A binder for this site on the stress responsive alpha/beta barrel protein from Prolixibacter faces a mixed surface. The site is mostly helical, with acidic, basic and nonpolar side chains close together, so covering the nonpolar ones also means accommodating charges that would otherwise be surrounded by water. All structures described here are computed models of target and binder, and every binding outcome is a prediction drawn from them rather than a measurement.

Target sequence: MINHTVLFKMKDFDSSSAKKEAIEKLTAALLNLKNEISELKHIEVNQHYTLDAPSFDICLVTHFENIDDLDVYRVHPEHLKVIDLVKELTTERAAVDFNF

Starting design, an 89-residue minibinder: GKKLLKLYESKNYKVLKRLLKNINEYIKLLKKDKEKHPKTYKKAKKFAKEGSKILEKAEKGKYTPKIEKKLEKARKEMSKFFRKLTGNN

Folding the sequences together gives this model.
């Protein structure tokens, strides 16, 4: 199987409340992909909780049966809508894909 | 027949069909707001047109090793473009 793991760093927001709302919005959109995309076999979305340290804000873990399924997922309209939201709310991402 | 059975077993055929299904749905969304993603819209339409032509030839009993290579090329080019569009691996 394929693990596709992505870290997101949120943009600066006017308040901690605004940042929290943005994280919740992106988390809900990511989790909904499981309902829409059959190739997405497993999804986890977790907030990194740190005090007084720089970090990424969100960790996404996804599973696919193979690389072709991951490619089909990438072009799915629901995933592409979430990519637009990622571009709106985040300033940085990092990704790793590996077999397991 | 026999040619259709070989076609339906082709990985490139199966994956290209699934990619085209998603791209065609995405084209419908892009058409509503062409100004937001004009280069993506143009490229998606090109992939949809080229991919559909190759699938039709294969399905009409013209499945050959040459067509299999065209199916593979279409699948790979499409995947490469959308990998770049959607994420940095």
């Amino acid at each position: 199987m394929i693990n596709h793991t992505v870290l997101f760093k949120m943009k600066d927001f006017d308040s901690s409340s605004a940042k929290k709302e943005a994280i919740e919005k992106l988390t809900a959109a990511l989790l909904n992909l499981k309902n829409e995309i059959s190739e997405l076999k497993h999804i986890e979305v977790n907030q990194h909780y740190t005090l007084d340290a720089p970090s990424f804000d969100i960790c996404l873990v996804t599973h696919f049966e193979n690389i072709d399924d991951l490619d089909v997922y990438r072009v799915h309209p629901e995933h592409l809508k979430v990519i637009d939201l990622v571009k709106e709310l985040t300033t940085e991402r990092a990704a790793v894909d590996f077999n397991f | 027949g026999k040619k259709l059975l070989k076609l339906y077993e082709s990985k490139n055929y199966k994956v290209l069909k699934r990619l085209l299904k998603n791209i065609n749905e995405y084209i419908k969304l892009l058409k509503k707001d062409k100004e937001k993603h004009p280069k993506t819209y143009k490229k998606a339409k090109k992939f949809a047109k080229e991919g559909s032509k190759i699938l039709e030839k294969a399905e009409k009993g013209k499945y050959t090793p040459k067509i299999e290579k065209k199916l593979e090329k279409a699948r790979k080019e499409m995947s490469k473009f959308f990998r770049k569009l959607t994420g940095n691996n």

The binder meets the target through helices 2 and 4. Each trial makes a substitution in the current lead, initially the starting design, and only substitutions that improve predicted binding are carried forward.

In trial 1, F82K in helix 4 is strongly disfavored by the calculation. Binder Phe82 rests against target Val75. Lysine still reaches Val75 and also touches target Asp71, but it brings a positive charge near target Arg74, and contacts made by binder Leu29 and Arg83 are lost. Charge repulsion and the loss of aromatic surface probably both contribute.

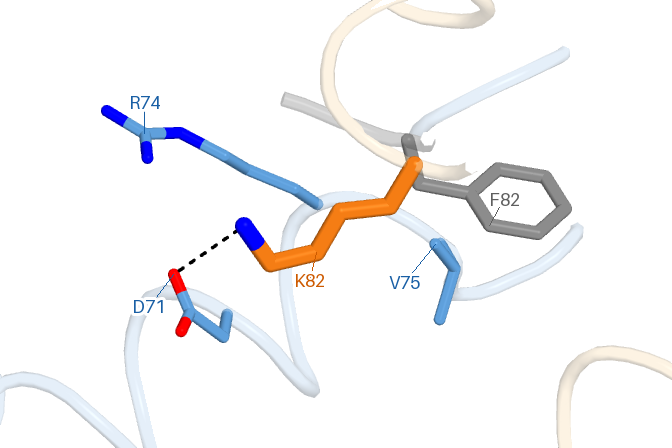
F82K, with the old side chain in gray, the new one in orange, and target Asp71, Arg74 and Val75 in blue. Only one of the repeated predictions is pictured each time, with dashes for its possible hydrogen bonds; the description keeps to bonds found in a majority of the models.

Trial 2 places Y26W in helix 2, and predicted binding is essentially unchanged. Tyrosine and tryptophan both lie against target Leu80, so the larger ring finds no new partner.

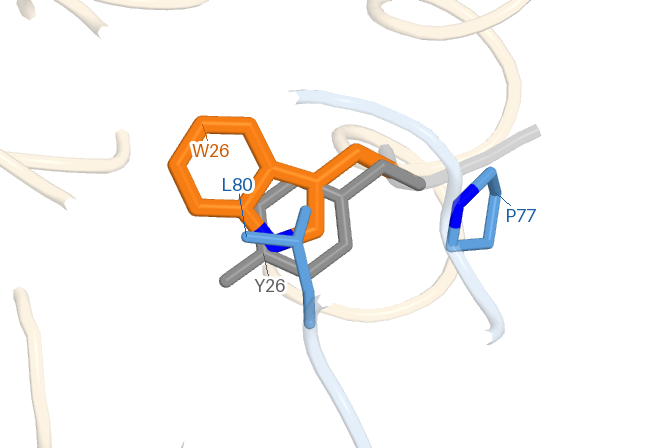
Y26W beside target Pro77 and Leu80.

With L19F, also in helix 2, trial 3 leaves computed binding about level. Phenylalanine keeps the leucine's contact with target Val72 and adds Asp71, but binder Ile23 and Leu29 lose their packing against the target. The gain and losses may offset each other.

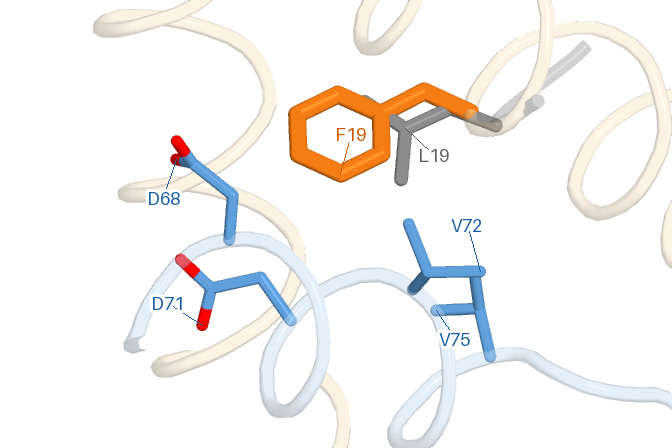
L19F among target Asp68, Asp71, Val72 and Val75.

In trial 4, L85V in helix 4 is neither favored nor disfavored. Binder Leu85 only grazes target Lys87, and valine has no persistent partner. Elsewhere, the backbone of binder Gly87 gains a hydrogen bond to target Arg93, while binder Leu29 leaves target Lys81. The side chain at position 85 appears peripheral.

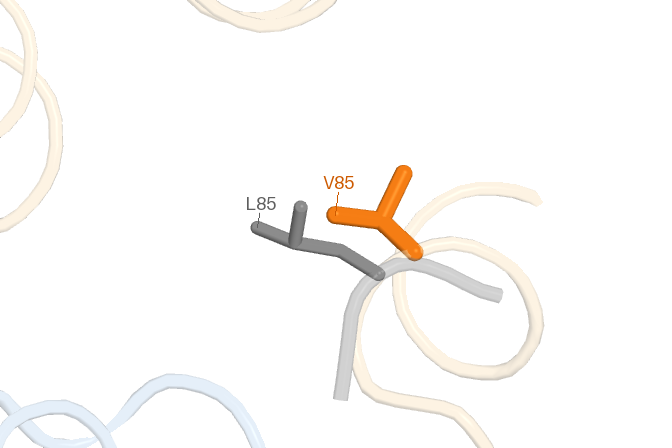
L85V, with no target residue near enough to be drawn.

Trial 5 introduces K11F in helix 2, and computed binding goes down. Binder Lys11 forms a salt bridge with target Asp68, whereas phenylalanine merely touches that residue. A nonpolar ring is a poor partner for a carboxylate, which likely outweighs a new hydrogen bond between binder His37 and target Asp84.

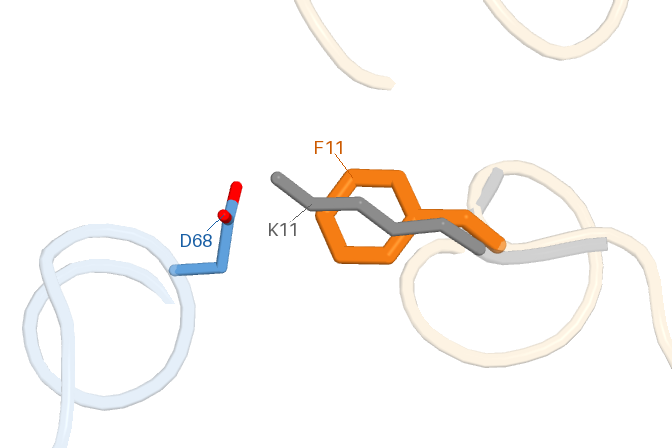
K11F next to target Asp68.

L29F in helix 2 makes little difference to predicted binding in trial 6. Leucine spans target Pro77 and Lys81, while phenylalanine meets only Lys81. Binder Tyr26 picks up the Pro77 contact, which may compensate.

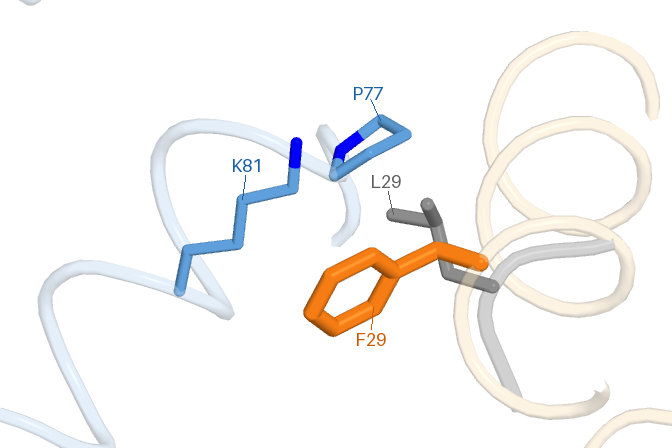
L29F with target Pro77 and Lys81.

In trial 7, V15A in helix 2 sharply reduces predicted binding. Both side chains touch target Asp68, but with alanine the salt bridge from binder Lys11 to that aspartate disappears. Valine, one helical turn from Lys11, may supply the bulk that holds the charged pair in position.

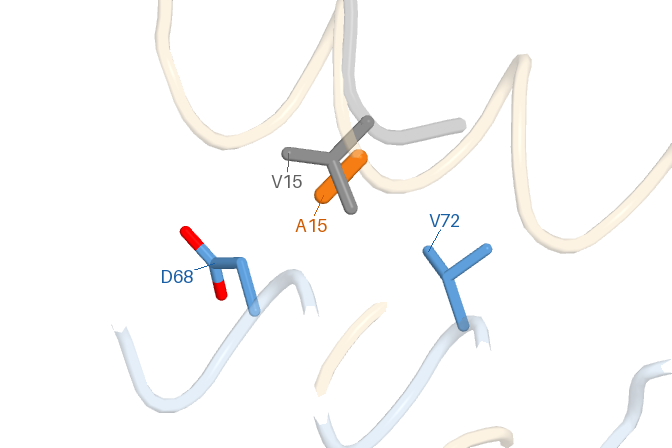
V15A near target Asp68 and Val72.

Trial 8 makes H37K in a binder loop, and predicted binding is improved. Histidine scarcely reaches target Asp84, whereas lysine forms a salt bridge with it, plausibly because it is longer and more reliably charged. Binder Leu19 also gains contact with target Val75. The H37K design becomes the current lead.

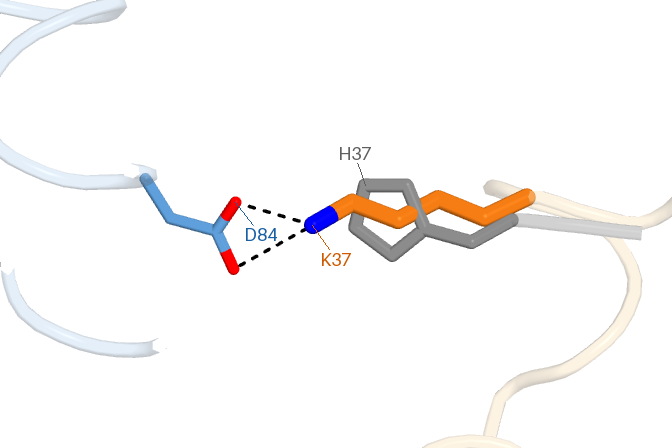
H37K and target Asp84.

Trial 9 repeats Y26W on this new background, where it is disfavored by the calculation. Tryptophan keeps the contact with target Leu80 and adds Pro77, but a backbone hydrogen bond between binder Asn89 and target His79 is lost. The larger ring may shift how the binder sits, and a substitution that is neutral in one design need not be so in another.

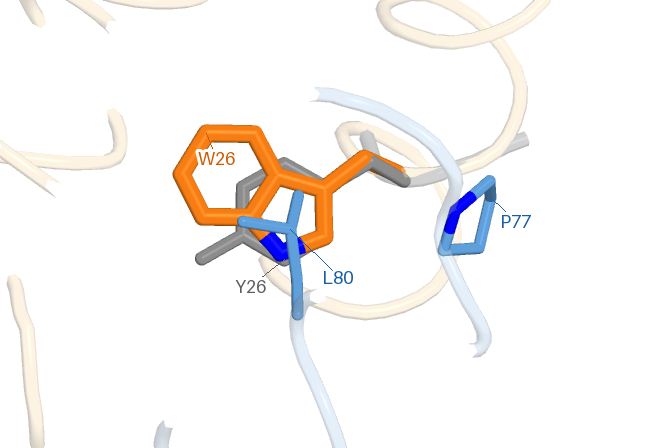
Y26W in trial 9, with target Pro77 and Leu80.

With Y26F in trial 10, computed binding falls steeply. The ring still meets target Leu80, while binder Leu19 loses target Val75 and binder Ser79 gains a hydrogen bond to target Asp71. The tyrosine hydroxyl seems to matter, but the contacts do not explain so large a drop.

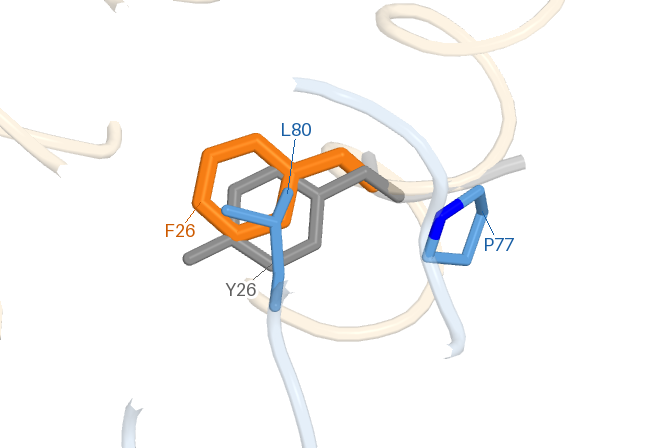
Y26F alongside target Pro77 and Leu80.

In trial 11, N89I at the binder's C-terminus is favored by the calculation. Asparagine lies against target Ile83 and Arg93 and makes backbone hydrogen bonds to His4 and His79. Isoleucine gives up the His4 bond, keeps the rest and reaches Phe8 on a target strand, although binder Thr86 loses contact with His79. A branched hydrocarbon probably suits these largely nonpolar surroundings better than an amide. N89I joins H37K in the current lead.

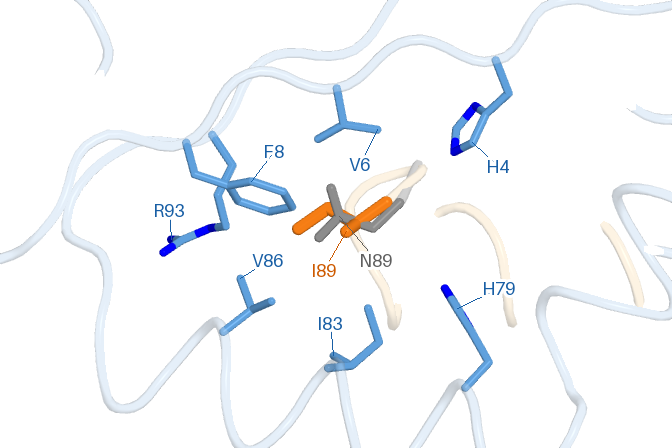
N89I amid target His4, Val6, Phe8, His79, Ile83, Val86 and Arg93.

Trial 12 reverses a charge in helix 2 with R18E, and predicted binding is greatly reduced. Binder Arg18 forms salt bridges with target Glu39 and Asp69. Glutamate preserves the packing against target Val72 but forfeits those bridges and sets a negative charge beside Glu39, presumably turning attraction into repulsion.

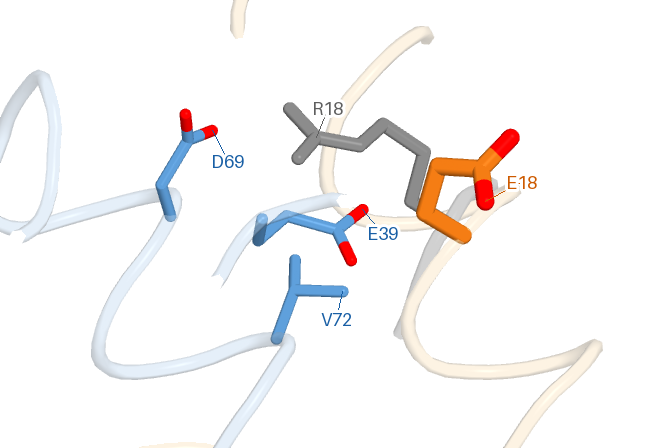
R18E facing target Glu39, Asp69 and Val72.

F82Y lowers computed binding in trial 13. Either ring contacts target Val75, but with tyrosine binder Leu19 loses its own contact there, while binder Ser79 gains a hydrogen bond to target Asp71. Together with F82K, this suggests that polar groups are poorly accommodated at position 82.

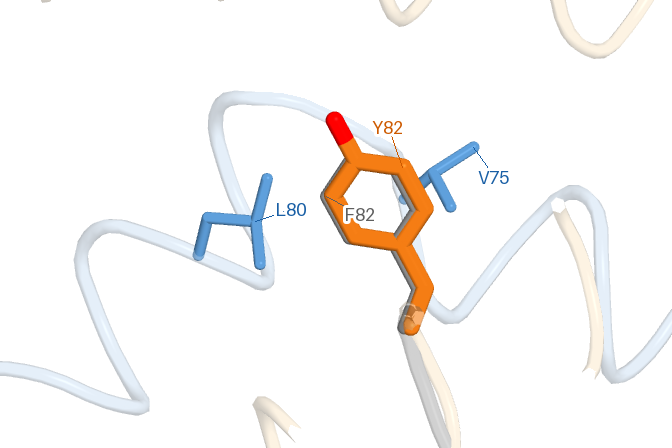
F82Y with target Val75 and Leu80.

In trial 14, E25R in helix 2 leaves predicted binding about the same. Glutamate only brushes target Pro77, whereas arginine settles against it and hydrogen bonds to target His76. Binder Arg18 meanwhile loses its packing against target Glu39, possibly cancelling the gain.

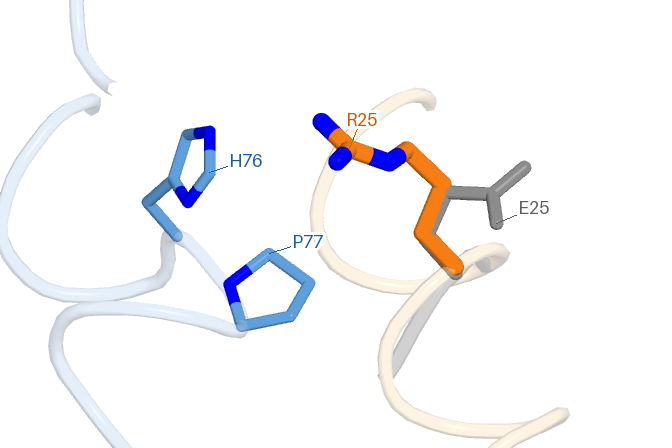
E25R near target His76 and Pro77.

Trial 15 tests I89Y, which the calculation disfavors. Tyrosine adds hydrogen bonds to target Arg93 and, through the backbone, His4, and it touches Val86 and Lys87. However, it loses isoleucine's contact with target Phe8, and binder Lys11, Leu19 and Asn22 each lose some packing. Reaching Phe8 without disturbing helix 2 may matter more than the added contacts.

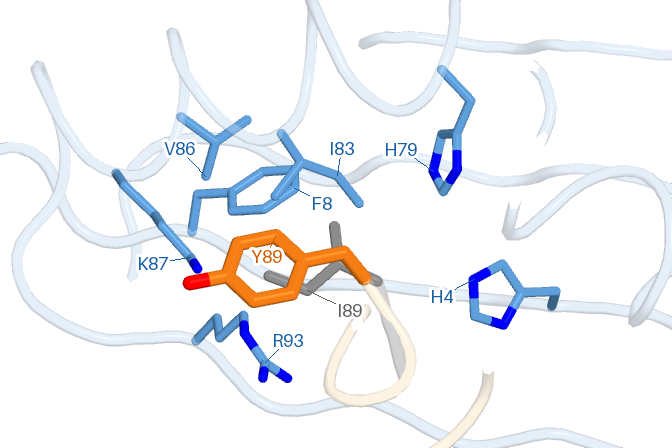
I89Y among target His4, Phe8, His79, Ile83, Val86, Lys87 and Arg93.

With N88G in the binder's terminal loop, computed binding goes up in trial 16. Asparagine hydrogen bonds to target Arg74 and Asp97, whereas glycine holds only Arg74, through the backbone. Binder Ile89 gains its own backbone bond to Arg74, and binder Phe82 now reaches target Leu80. Glycine's conformational freedom may let the tail lie more closely against the target. N88G is carried into the current lead.

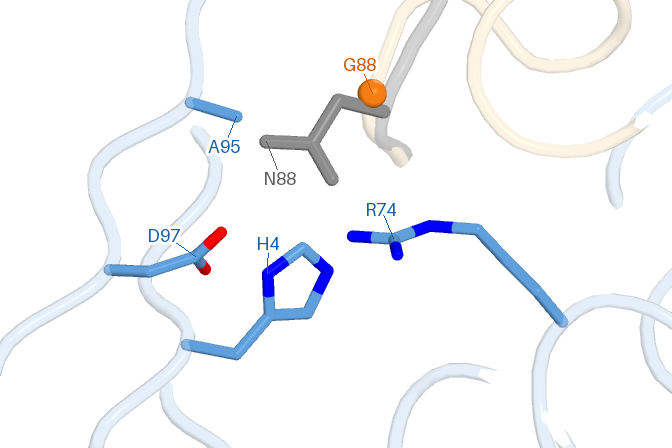
N88G with target His4, Arg74, Ala95 and Asp97.

In trial 17, L19N is heavily disfavored by the calculation. Binder Leu19 covers target Val72 and Val75, but asparagine makes only glancing contact with these and with Asp71. The backbone bond from binder Ile89 to target Arg74 also disappears. Since phenylalanine is tolerated in trial 3, the position seems to need nonpolar bulk more than one exact shape.

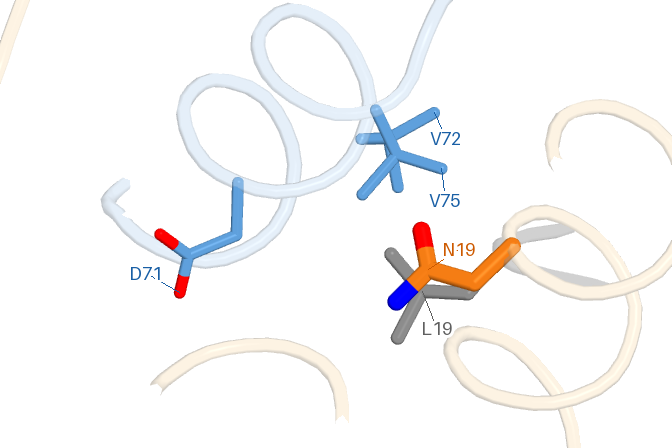
L19N beside target Asp71, Val72 and Val75.

Trial 18 makes S79A in helix 4, with no appreciable change in predicted binding. Alanine sits against target Asp71 as serine does, suggesting that the hydroxyl is dispensable. The current lead keeps serine.

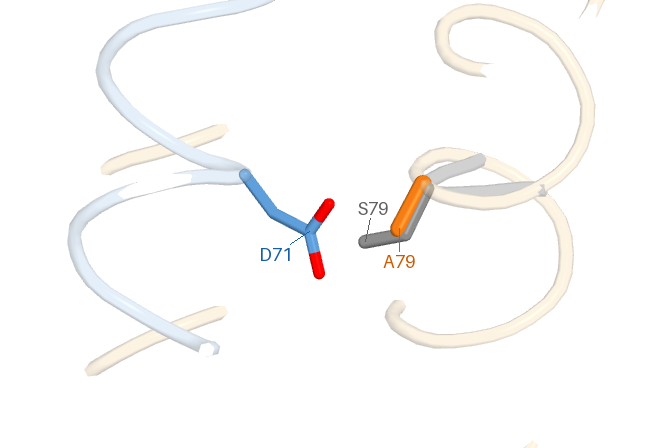
S79A next to target Asp71.

The best design overall is H37K/N88G/I89 at its three altered positions, written against the start as H37K/N88G/N89I. Its predicted binding is greatly improved over the starting design, and its interface is modeled with confidence.

Final sequence: GKKLLKLYESKNYKVLKRLLKNINEYIKLLKKDKEKKPKTYKKAKKFAKEGSKILEKAEKGKYTPKIEKKLEKARKEMSKFFRKLTGGI

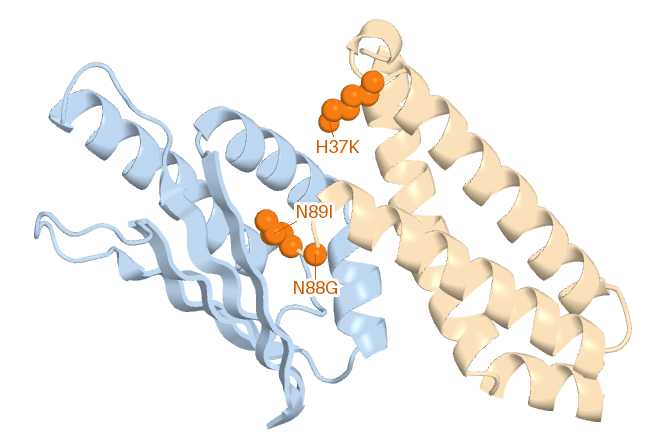
The final complex, with the target in pale blue, the binder in pale orange and the side chains that differ from the start as orange spheres.

For this target, the predictions favor a nonpolar center flanked by positive charges. At the center, binder positions 19 and 82 call for bulky hydrophobic side chains, with leucine and phenylalanine together covering target Val72, Val75 and Leu80. Tyrosine is preferred at position 26, against target Pro77 and Leu80. On the flanks, binder Lys11 pairs with target Asp68, apparently supported by binder Val15, while binder Arg18 pairs with target Glu39 and Asp69, and binder Lys37 with target Asp84. In the tail, the calculation favors glycine at 88, with backbone hydrogen bonding to target Arg74, and isoleucine at 89 against target Val6, Phe8 and Ile83.

The predictions argue against polar side chains at binder positions 19 and 82, an acid at 18, phenylalanine at 11 or 26, alanine at 15 and tyrosine at 89. Tryptophan at 26 is neutral at best, and the substitutions tried at 25, 29, 79 and 85 make little computed difference.